Redesigning a nanobody against a prophage regulator

The target is a prophage transcriptional regulator from Betaproteobacteria.

Target sequence: MPHDEYVLVPRLAVKASAGNGKLVWQVDEKGQRQAFRKAWLERLGMKPEYAATIVADGMSMAPRIEDGDSLVVNYKEHTIASGKVYVFTFAYELFIKRLYRGTDAVRVVSDNPDKSRYPDWQIPAERLNDLTVIARVVAVSGAI

Starting nanobody, numbered sequentially along the chain: EVQLVESGGGLVQAGGSLRLSCVASGITDDMNFMAWYRQPPGNERDWVATIMGDSTYYADSVKGRFTVSRDNAKNTLYLQMNSLEPEDTATYYCWDMIRQIWGQGTLVTVSS

In silico complex, binder last:
Amino acid sequence: MPHDEYVLVPRLAVKASAGNGKLVWQVDEKGQRQAFRKAWLERLGMKPEYAATIVADGMSMAPRIEDGDSLVVNYKEHTIASGKVYVFTFAYELFIKRLYRGTDAVRVVSDNPDKSRYPDWQIPAERLNDLTVIARVVAVSGAI
Amino acid sequence: EVQLVESGGGLVQAGGSLRLSCVASGITDDMNFMAWYRQPPGNERDWVATIMGDSTYYADSVKGRFTVSRDNAKNTLYLQMNSLEPEDTATYYCWDMIRQIWGQGTLVTVSS
């Protein structure tokens, strides 16, 4: 395989830590990998070596992200830029949501327009210790 | 597996009080991150109150009148509603913030 054109992108693995229930995440360097063109990842604005994949669960980010979609993420990007989609943990649970940084809170937005089922909510500033940003979602692939 | 069931709604005169309950079944964890929402007739669902661990948060329209609490031994979330006004008329829903699931709602009607 010509390595100058492609990078093998690892999977982002998330597991509960022993003893306290906190989630621990890591790039699974030894698991299955997915090949992507380096130029495509660079057009998304990231270094190809920062790319990882994760599978979406649920419909809260529909229509753009649906259950079972493969997401390409930048796992070195941990700073919240308002209006971007992130993989994060809050209170030991994993989420994929759009985040908005405010002065007193981080607003958590599900992209699904059914707001009666998927309301916006907030993480108040005094609870930001319970929030860990893992990666920014930069691309989606899945069946149509 | 996890279900939330609200109860305690009903008809009450303005100035009265009600206590709503939300019982969770099928959970193995504490109810540490829970919220109440309400949907007035013909309107969108609005946030009412949130409990996050030992902290509570309230919409401006209910501050000082409503109190959210929980009893983890009974897997139950409560909303104590005092000094009720006709504008509090709505179907009240509990929401598990972590599991992203809703109860079926309980109707509160406040008459003038």

Every structure here, and every verdict on whether binding rises, falls or holds, is computed rather than measured.

1. What does p.Phe33Tyr + p.Tyr57Asn + p.Gln100Leu do to the starting design? The binder's Phe33 (CDR1) rests on target Phe90 and Ala91. Its Tyr57 (CDR2) lies against target Pro124 and hydrogen-bonds to Glu126, while its Gln100 (CDR3) touches target Phe95 and hydrogen-bonds to Lys97. Result: the variant ranks far lower, with no reliable binding pose. Leucine cannot hydrogen-bond to lysine and asparagine has no ring to lay on proline, but no single substitution can be blamed.

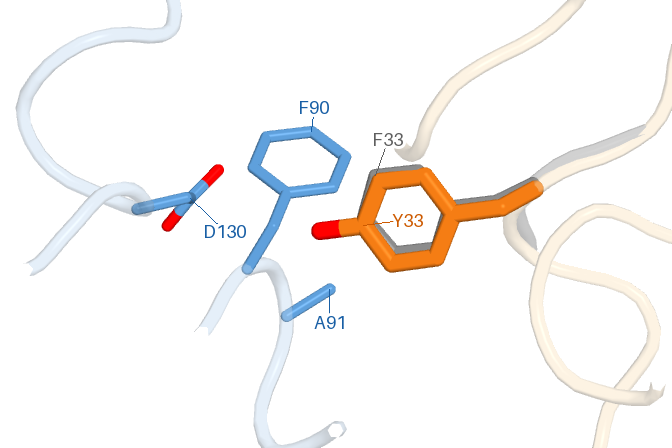
p.Phe33Tyr overlaid on the baseline pose near target Phe90 and Ala91, with old side chains gray, new ones orange and target residues blue. In every panel, a dashed line is a polar contact in that particular model; the description keeps to bonds found in a majority of the models.

2. How about two charges in CDR3, p.Ile98Arg + p.Gln100Glu? Ile98 sits against the target's Glu93, and Gln100 meets its Phe95 and Lys97. Result: the pair ranks higher and becomes the baseline. Arg98 forms a salt bridge with target Glu93. Glu100 forms one with target Lys97, hydrogen-bonds to Ser60 and packs against Tyr118. Giving these target charges opposite partners probably explains the gain, though each substitution's share is unknown.

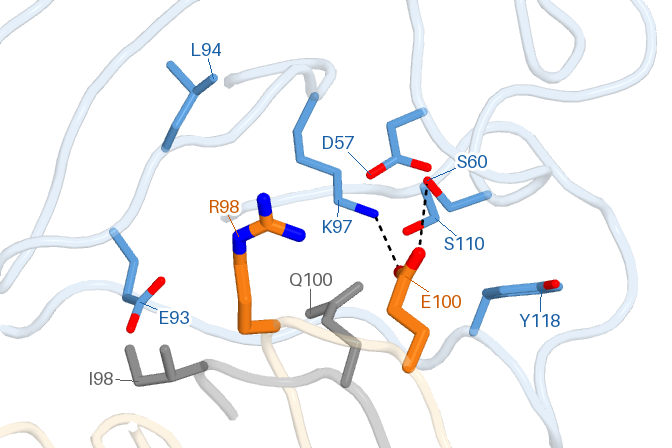
p.Ile98Arg and p.Gln100Glu with target Ser60, Glu93, Lys97 and Tyr118.

3. What happens with p.Met52Val + p.Glu100Tyr? Met52, in CDR2, now contacts target Phe90 and Trp121, and its backbone hydrogen-bonds to Arg127. Glu100 pairs with target Lys97. Result: this ranks far lower, and the complex cannot be modelled with confidence. Tyrosine gives up the negative charge, and short, branched valine may not reach the target's aromatic rings.

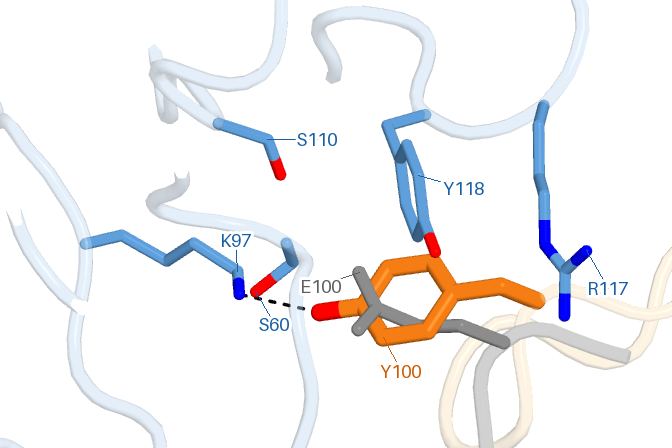
p.Glu100Tyr with target Ser60, Lys97 and Tyr118.

4. Does a more hydrophobic CDR2, p.Ser55Val + p.Tyr57Phe, suit the target? Ser55 only grazes target Arg127, and Tyr57 rests on Pro124. Result: the design ranks far lower. Val55 packs against target Arg127, and Phe57 against Gln122 and Pro124, so the contacts do not explain the drop. Both positions lose a hydroxyl, which may matter on this polar stretch of the target.

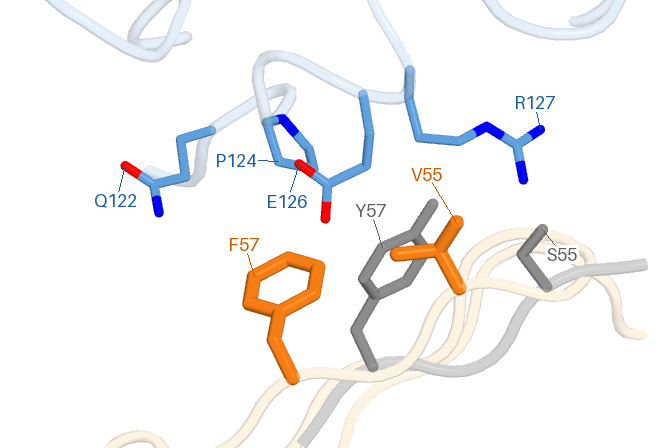
p.Ser55Val and p.Tyr57Phe with target Gln122, Pro124, Glu126 and Arg127.

5. Where does p.Tyr57Leu + p.Arg98Trp land? Tyr57 covers target Pro124, and Arg98 makes its salt bridge to Glu93. Result: it ranks far lower, without a dependable pose. Tryptophan offers the target's glutamate bulk but no positive charge, and leucine lacks tyrosine's flat face. Either could be responsible.

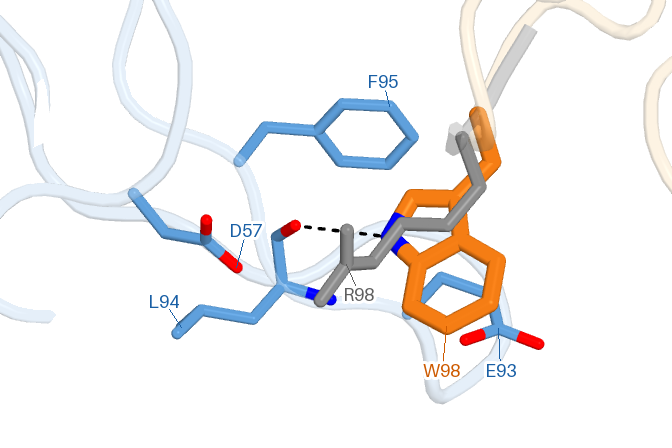
p.Arg98Trp with target Glu93, Leu94 and Phe95.

6. And p.Met52Gln + p.Arg98Trp + p.Glu100Ala? Met52 touches target Phe90 and Trp121, while Arg98 and Glu100 pair with target Glu93 and Lys97. Result: no convincing complex emerges, and the trio ranks far lower. Neither salt bridge can form, and a polar amide replaces a side chain that lay against aromatic rings, so there are several plausible causes.

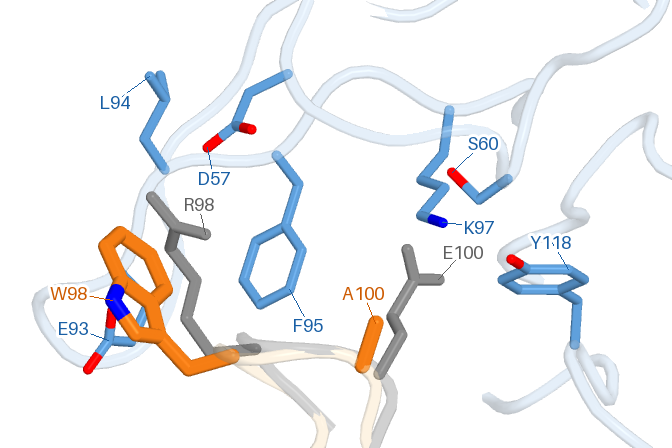
p.Arg98Trp and p.Glu100Ala overlaid on the baseline pose, with target Glu93 and Lys97.

7. What comes of p.Phe33Met + p.Ser55Ile + p.Arg98Met? Phe33 contacts target Phe90, Ala91 and Glu93, Ser55 brushes Arg127, and Arg98 pairs with Glu93. Result: the variant ranks lower. On the target, Met33 reaches Phe90, Ala91, Phe95 and Trp121, Ile55 leans on Arg127, and Met98 touches Glu93 and Phe95. Binder Asn32 and Tyr57 gain hydrogen bonds to the target backbone, while binder Arg45 loses one. The added packing may not make up for the missing salt bridge.

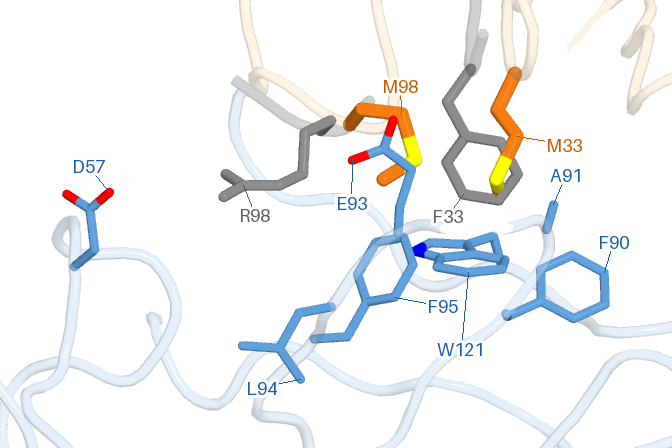
p.Phe33Met and p.Arg98Met with target Phe90, Glu93, Phe95 and Trp121.

8. What do smaller residues, p.Phe33Gly + p.Arg98Ala, do here? Phe33 lies across target Phe90, Ala91 and Glu93, and Arg98 offsets the charge of that same glutamate. Result: this pair ranks lower. Ala98 still touches target Glu93 and binder Asn32 now meets it too, but Gly33 hardly reaches it. The cost probably reflects lost hydrophobic packing, the lost salt bridge, or both.

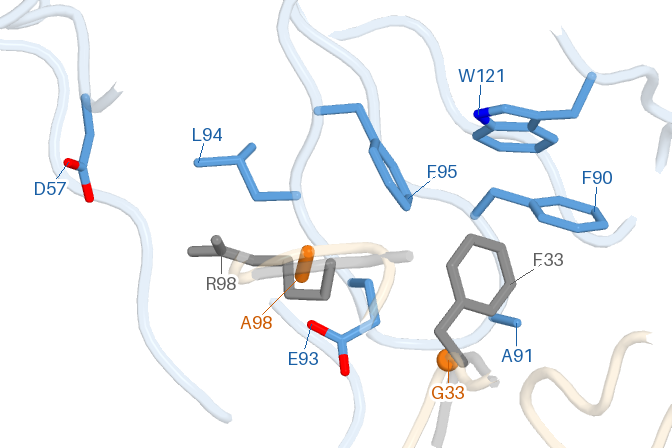
p.Phe33Gly and p.Arg98Ala with target Phe90, Ala91 and Glu93.

9. How does p.Phe33Leu + p.Met52Leu + p.Met97Ile compare? Phe33 and Met52 both touch target Phe90, and Met52 shares target Trp121 with the binder's Met97 in CDR3. Result: the trio ranks far higher and is carried forward as the baseline. Leu33 packs against target Phe90, Glu93 and Phe95. Leu52 sits on Phe90 and Pro124, keeping its backbone bond to Arg127, and Ile97 stays on Trp121. Binder Asn32 gains a hydrogen bond to the backbone of target Ala91, and binder Tyr57 gains one to Glu126, although binder Asp29 comes near the like-charged Glu93. Branched side chains, less flexible than methionine and slimmer than phenylalanine, may fit this aromatic surface more snugly. The credit belongs to the set.

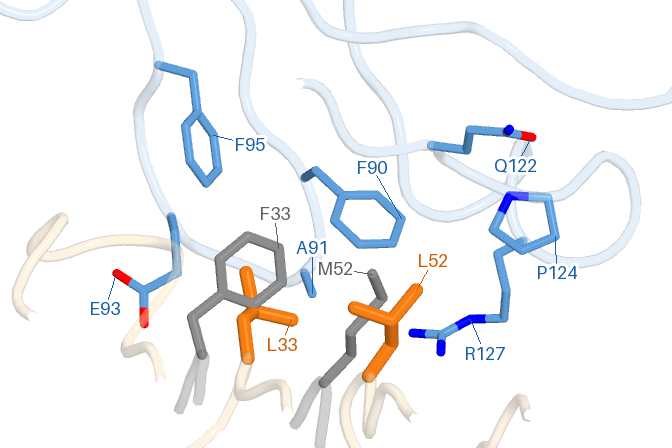
p.Phe33Leu and p.Met52Leu with target Phe90, Phe95, Pro124 and Arg127.

10. What is the effect of p.Ser55Tyr + p.Arg98Lys? Ser55 now hydrogen-bonds to target Arg127, and Arg98 touches Phe95 as well as pairing with Glu93. Result: the design ranks about level, so the baseline stays. Tyr55 spreads over target Pro124, Glu126 and Arg127 and hydrogen-bonds to Glu126, while binder Tyr57 switches its bond to the backbone of Gln122. Lys98 keeps the packing but trades the salt bridge for a hydrogen bond to the backbone of target Leu94. Binder Asn32 loses its bond, and Asp29 no longer sits near target Glu93. Gains and losses seem to cancel, perhaps helped by keeping a hydroxyl at 55 and a positive charge at 98.

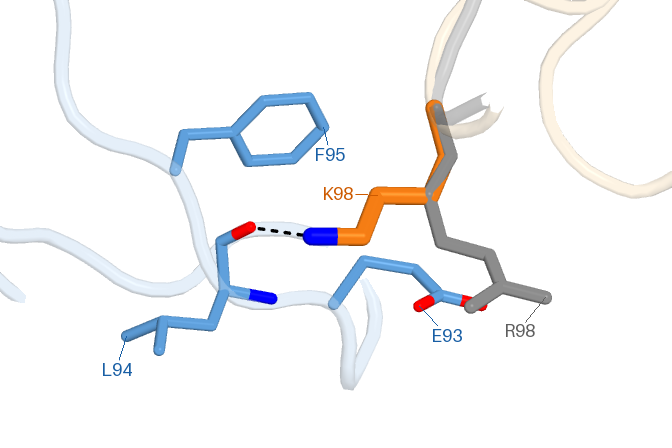
p.Arg98Lys with target Glu93, Leu94 and Phe95.

11. How does the interface respond to p.Leu33Phe + p.Ser55Asp + p.Ile97Glu? Leu33 touches target Phe90, Glu93 and Phe95, Ser55 bonds to Arg127, and Ile97 rests on Trp121. Result: the variant ranks far lower and has no trustworthy pose. Earlier baselines accommodate Phe33, so suspicion leans toward the acids, especially a glutamate where a hydrophobic side chain met tryptophan.

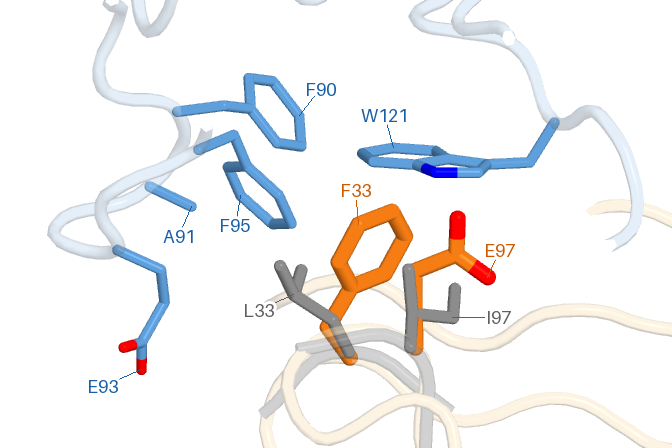
p.Leu33Phe and p.Ile97Glu overlaid on the baseline pose, with target Phe90, Phe95 and Trp121.

12. What about p.Ser55Phe + p.Ile97Val? Ser55 hydrogen-bonds to target Arg127, and Ile97 contacts Trp121. Result: this ranks far lower. The binder shifts, with Phe55 lying against target Phe90, Trp121, Pro124 and Arg127, and Val97 making no consistent contact. Binder Leu52 moves onto target Ala91, losing Pro124 and its backbone bond to Arg127. The new ring may compete for the patch Leu52 occupies, while valine may be too short to hold Trp121.

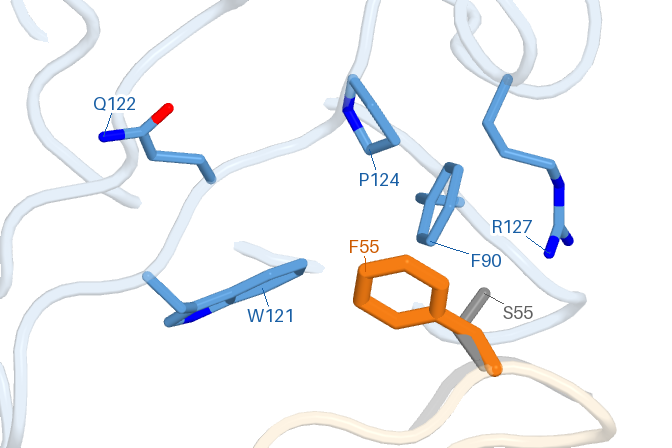
p.Ser55Phe, with the baseline binder overlaid on the new pose, near target Phe90, Trp121, Pro124 and Arg127.

13. How does p.Trp95Ile + p.Ile97Trp + p.Arg98His fare in CDR3? The binder's Trp95 covers target Pro119 and Trp121, Ile97 also touches Trp121, and Arg98 pairs with Glu93. Result: it ranks far lower, with its placement on the target uncertain. Moving the large ring may leave a gap at 95 and crowd 97, and mostly neutral histidine is a poor stand-in for arginine's charge.

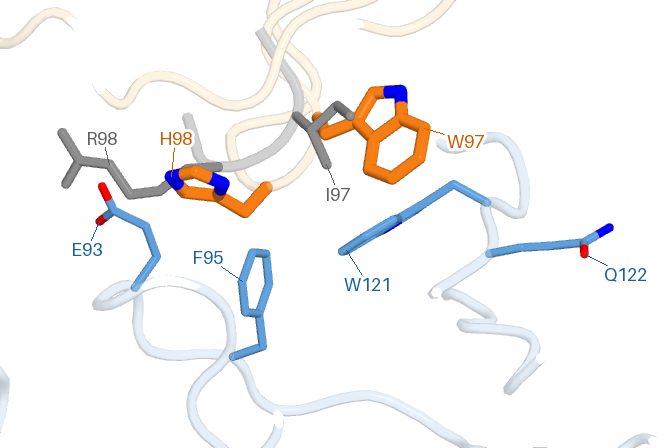
p.Ile97Trp and p.Arg98His overlaid on the baseline pose, with target Glu93, Phe95 and Trp121.

14. What follows from p.Leu52Phe + p.Ile97Thr? Leu52 sits on target Phe90 and Pro124, with a backbone bond to Arg127, and Ile97 meets Trp121. Result: the pair ranks lower. Phe52 keeps those contacts and adds target Trp121, which Thr97 also touches, but binder Tyr57 loses its hydrogen bond to Glu126. The ring may nudge CDR2, or polar threonine may suit the target's tryptophan less well.

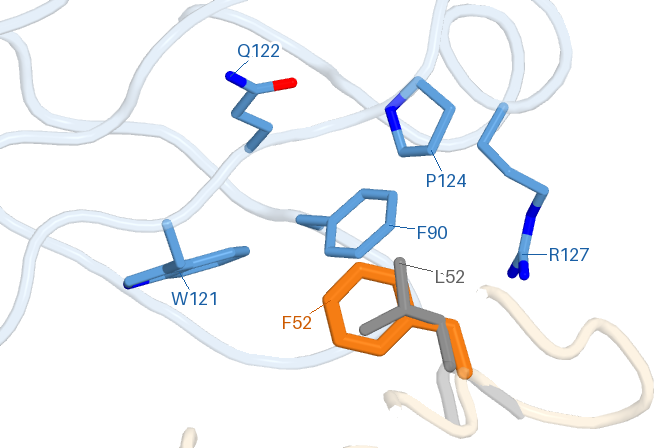
p.Leu52Phe with target Phe90, Trp121, Pro124 and Arg127.

15. What does p.Leu33Asp + p.Arg98Gln bring? Both existing residues touch target Glu93 and Phe95, and Leu33 also reaches Phe90. Result: the design ranks far lower, and no firm pose is predicted. Aspartate would put negative charge beside the target's glutamate and aromatic rings just as the neighbouring positive charge is removed, so repulsion is a likely factor.

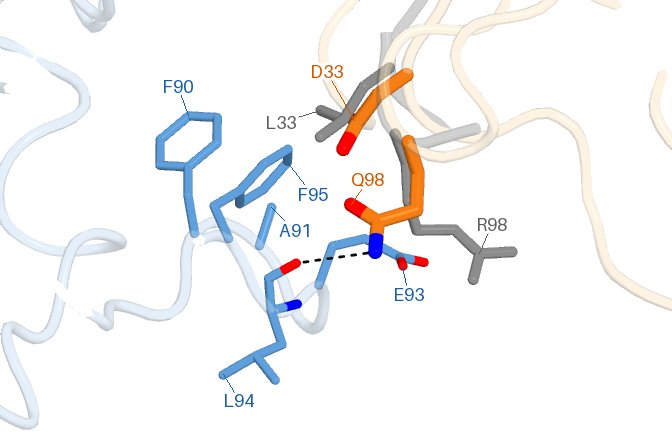
p.Leu33Asp and p.Arg98Gln with target Phe90, Glu93 and Phe95.

16. Where does p.Leu52Ser + p.Arg98Phe + p.Glu100Tyr rank? Leu52 packs against target Phe90 and Pro124, while Arg98 and Glu100 pair with target Glu93 and Lys97. Result: it ranks far lower and lacks a credible pose. The aromatic rings cannot form salt bridges, and serine offers little hydrophobic surface. Any of these losses could contribute.

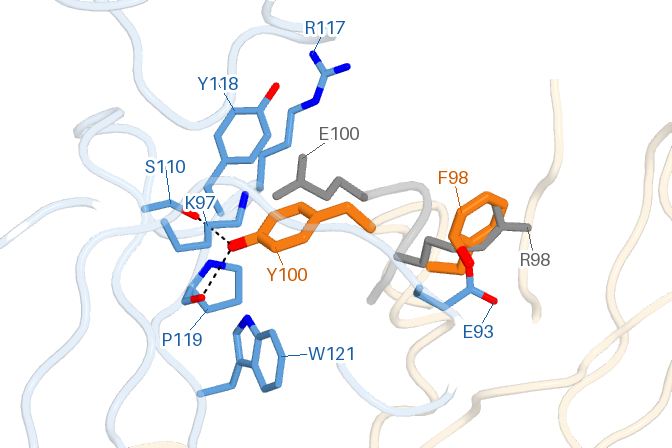
p.Arg98Phe and p.Glu100Tyr with target Glu93, Lys97 and Tyr118.

The best design is the baseline from round 9, carrying p.Phe33Leu + p.Met52Leu + p.Met97Ile + p.Ile98Arg + p.Gln100Glu. It ranks far higher than the start, and its interface is predicted with confidence.

Final sequence: EVQLVESGGGLVQAGGSLRLSCVASGITDDMNLMAWYRQPPGNERDWVATILGDSTYYADSVKGRFTVSRDNAKNTLYLQMNSLEPEDTATYYCWDIRREIWGQGTLVTVSS

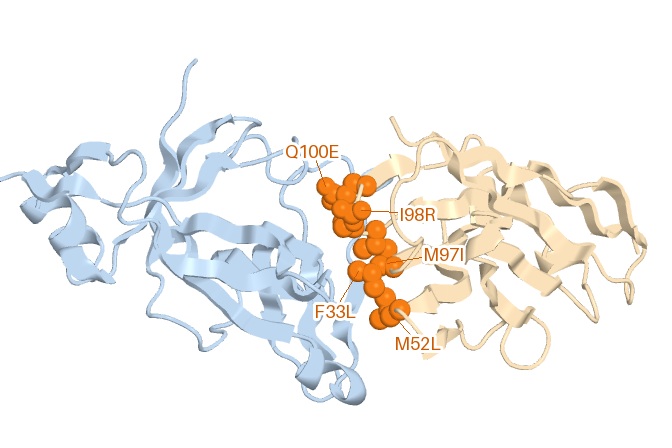
The final complex, with the target pale blue, the binder pale orange and side chains that differ from the start as orange spheres.

For this target, the predictions favor medium-sized hydrophobic side chains on its aromatic patch: binder Leu33, Leu52 and Ile97 against target Phe90, Phe95, Trp121 and Pro124. Beside these they favor complementary charges, with Arg98 facing target Glu93 and Glu100 facing target Lys97. Lysine at 98 holds level when accompanied by Tyr55.

The best model also keeps hydroxyls in CDR2, where Ser55 and Tyr57 bond to target Arg127 and Glu126. The binder's Tyr37, Trp95 and Trp102 gather around target Pro119, though only Trp95 among them is ever varied.

The predictions argue against acids at binder positions 33 and 97, small or polar residues at 52, purely hydrophobic ones at 55, and removing the charge at 98 or 100. Every round combines substitutions, so these preferences are inferred from groups of changes.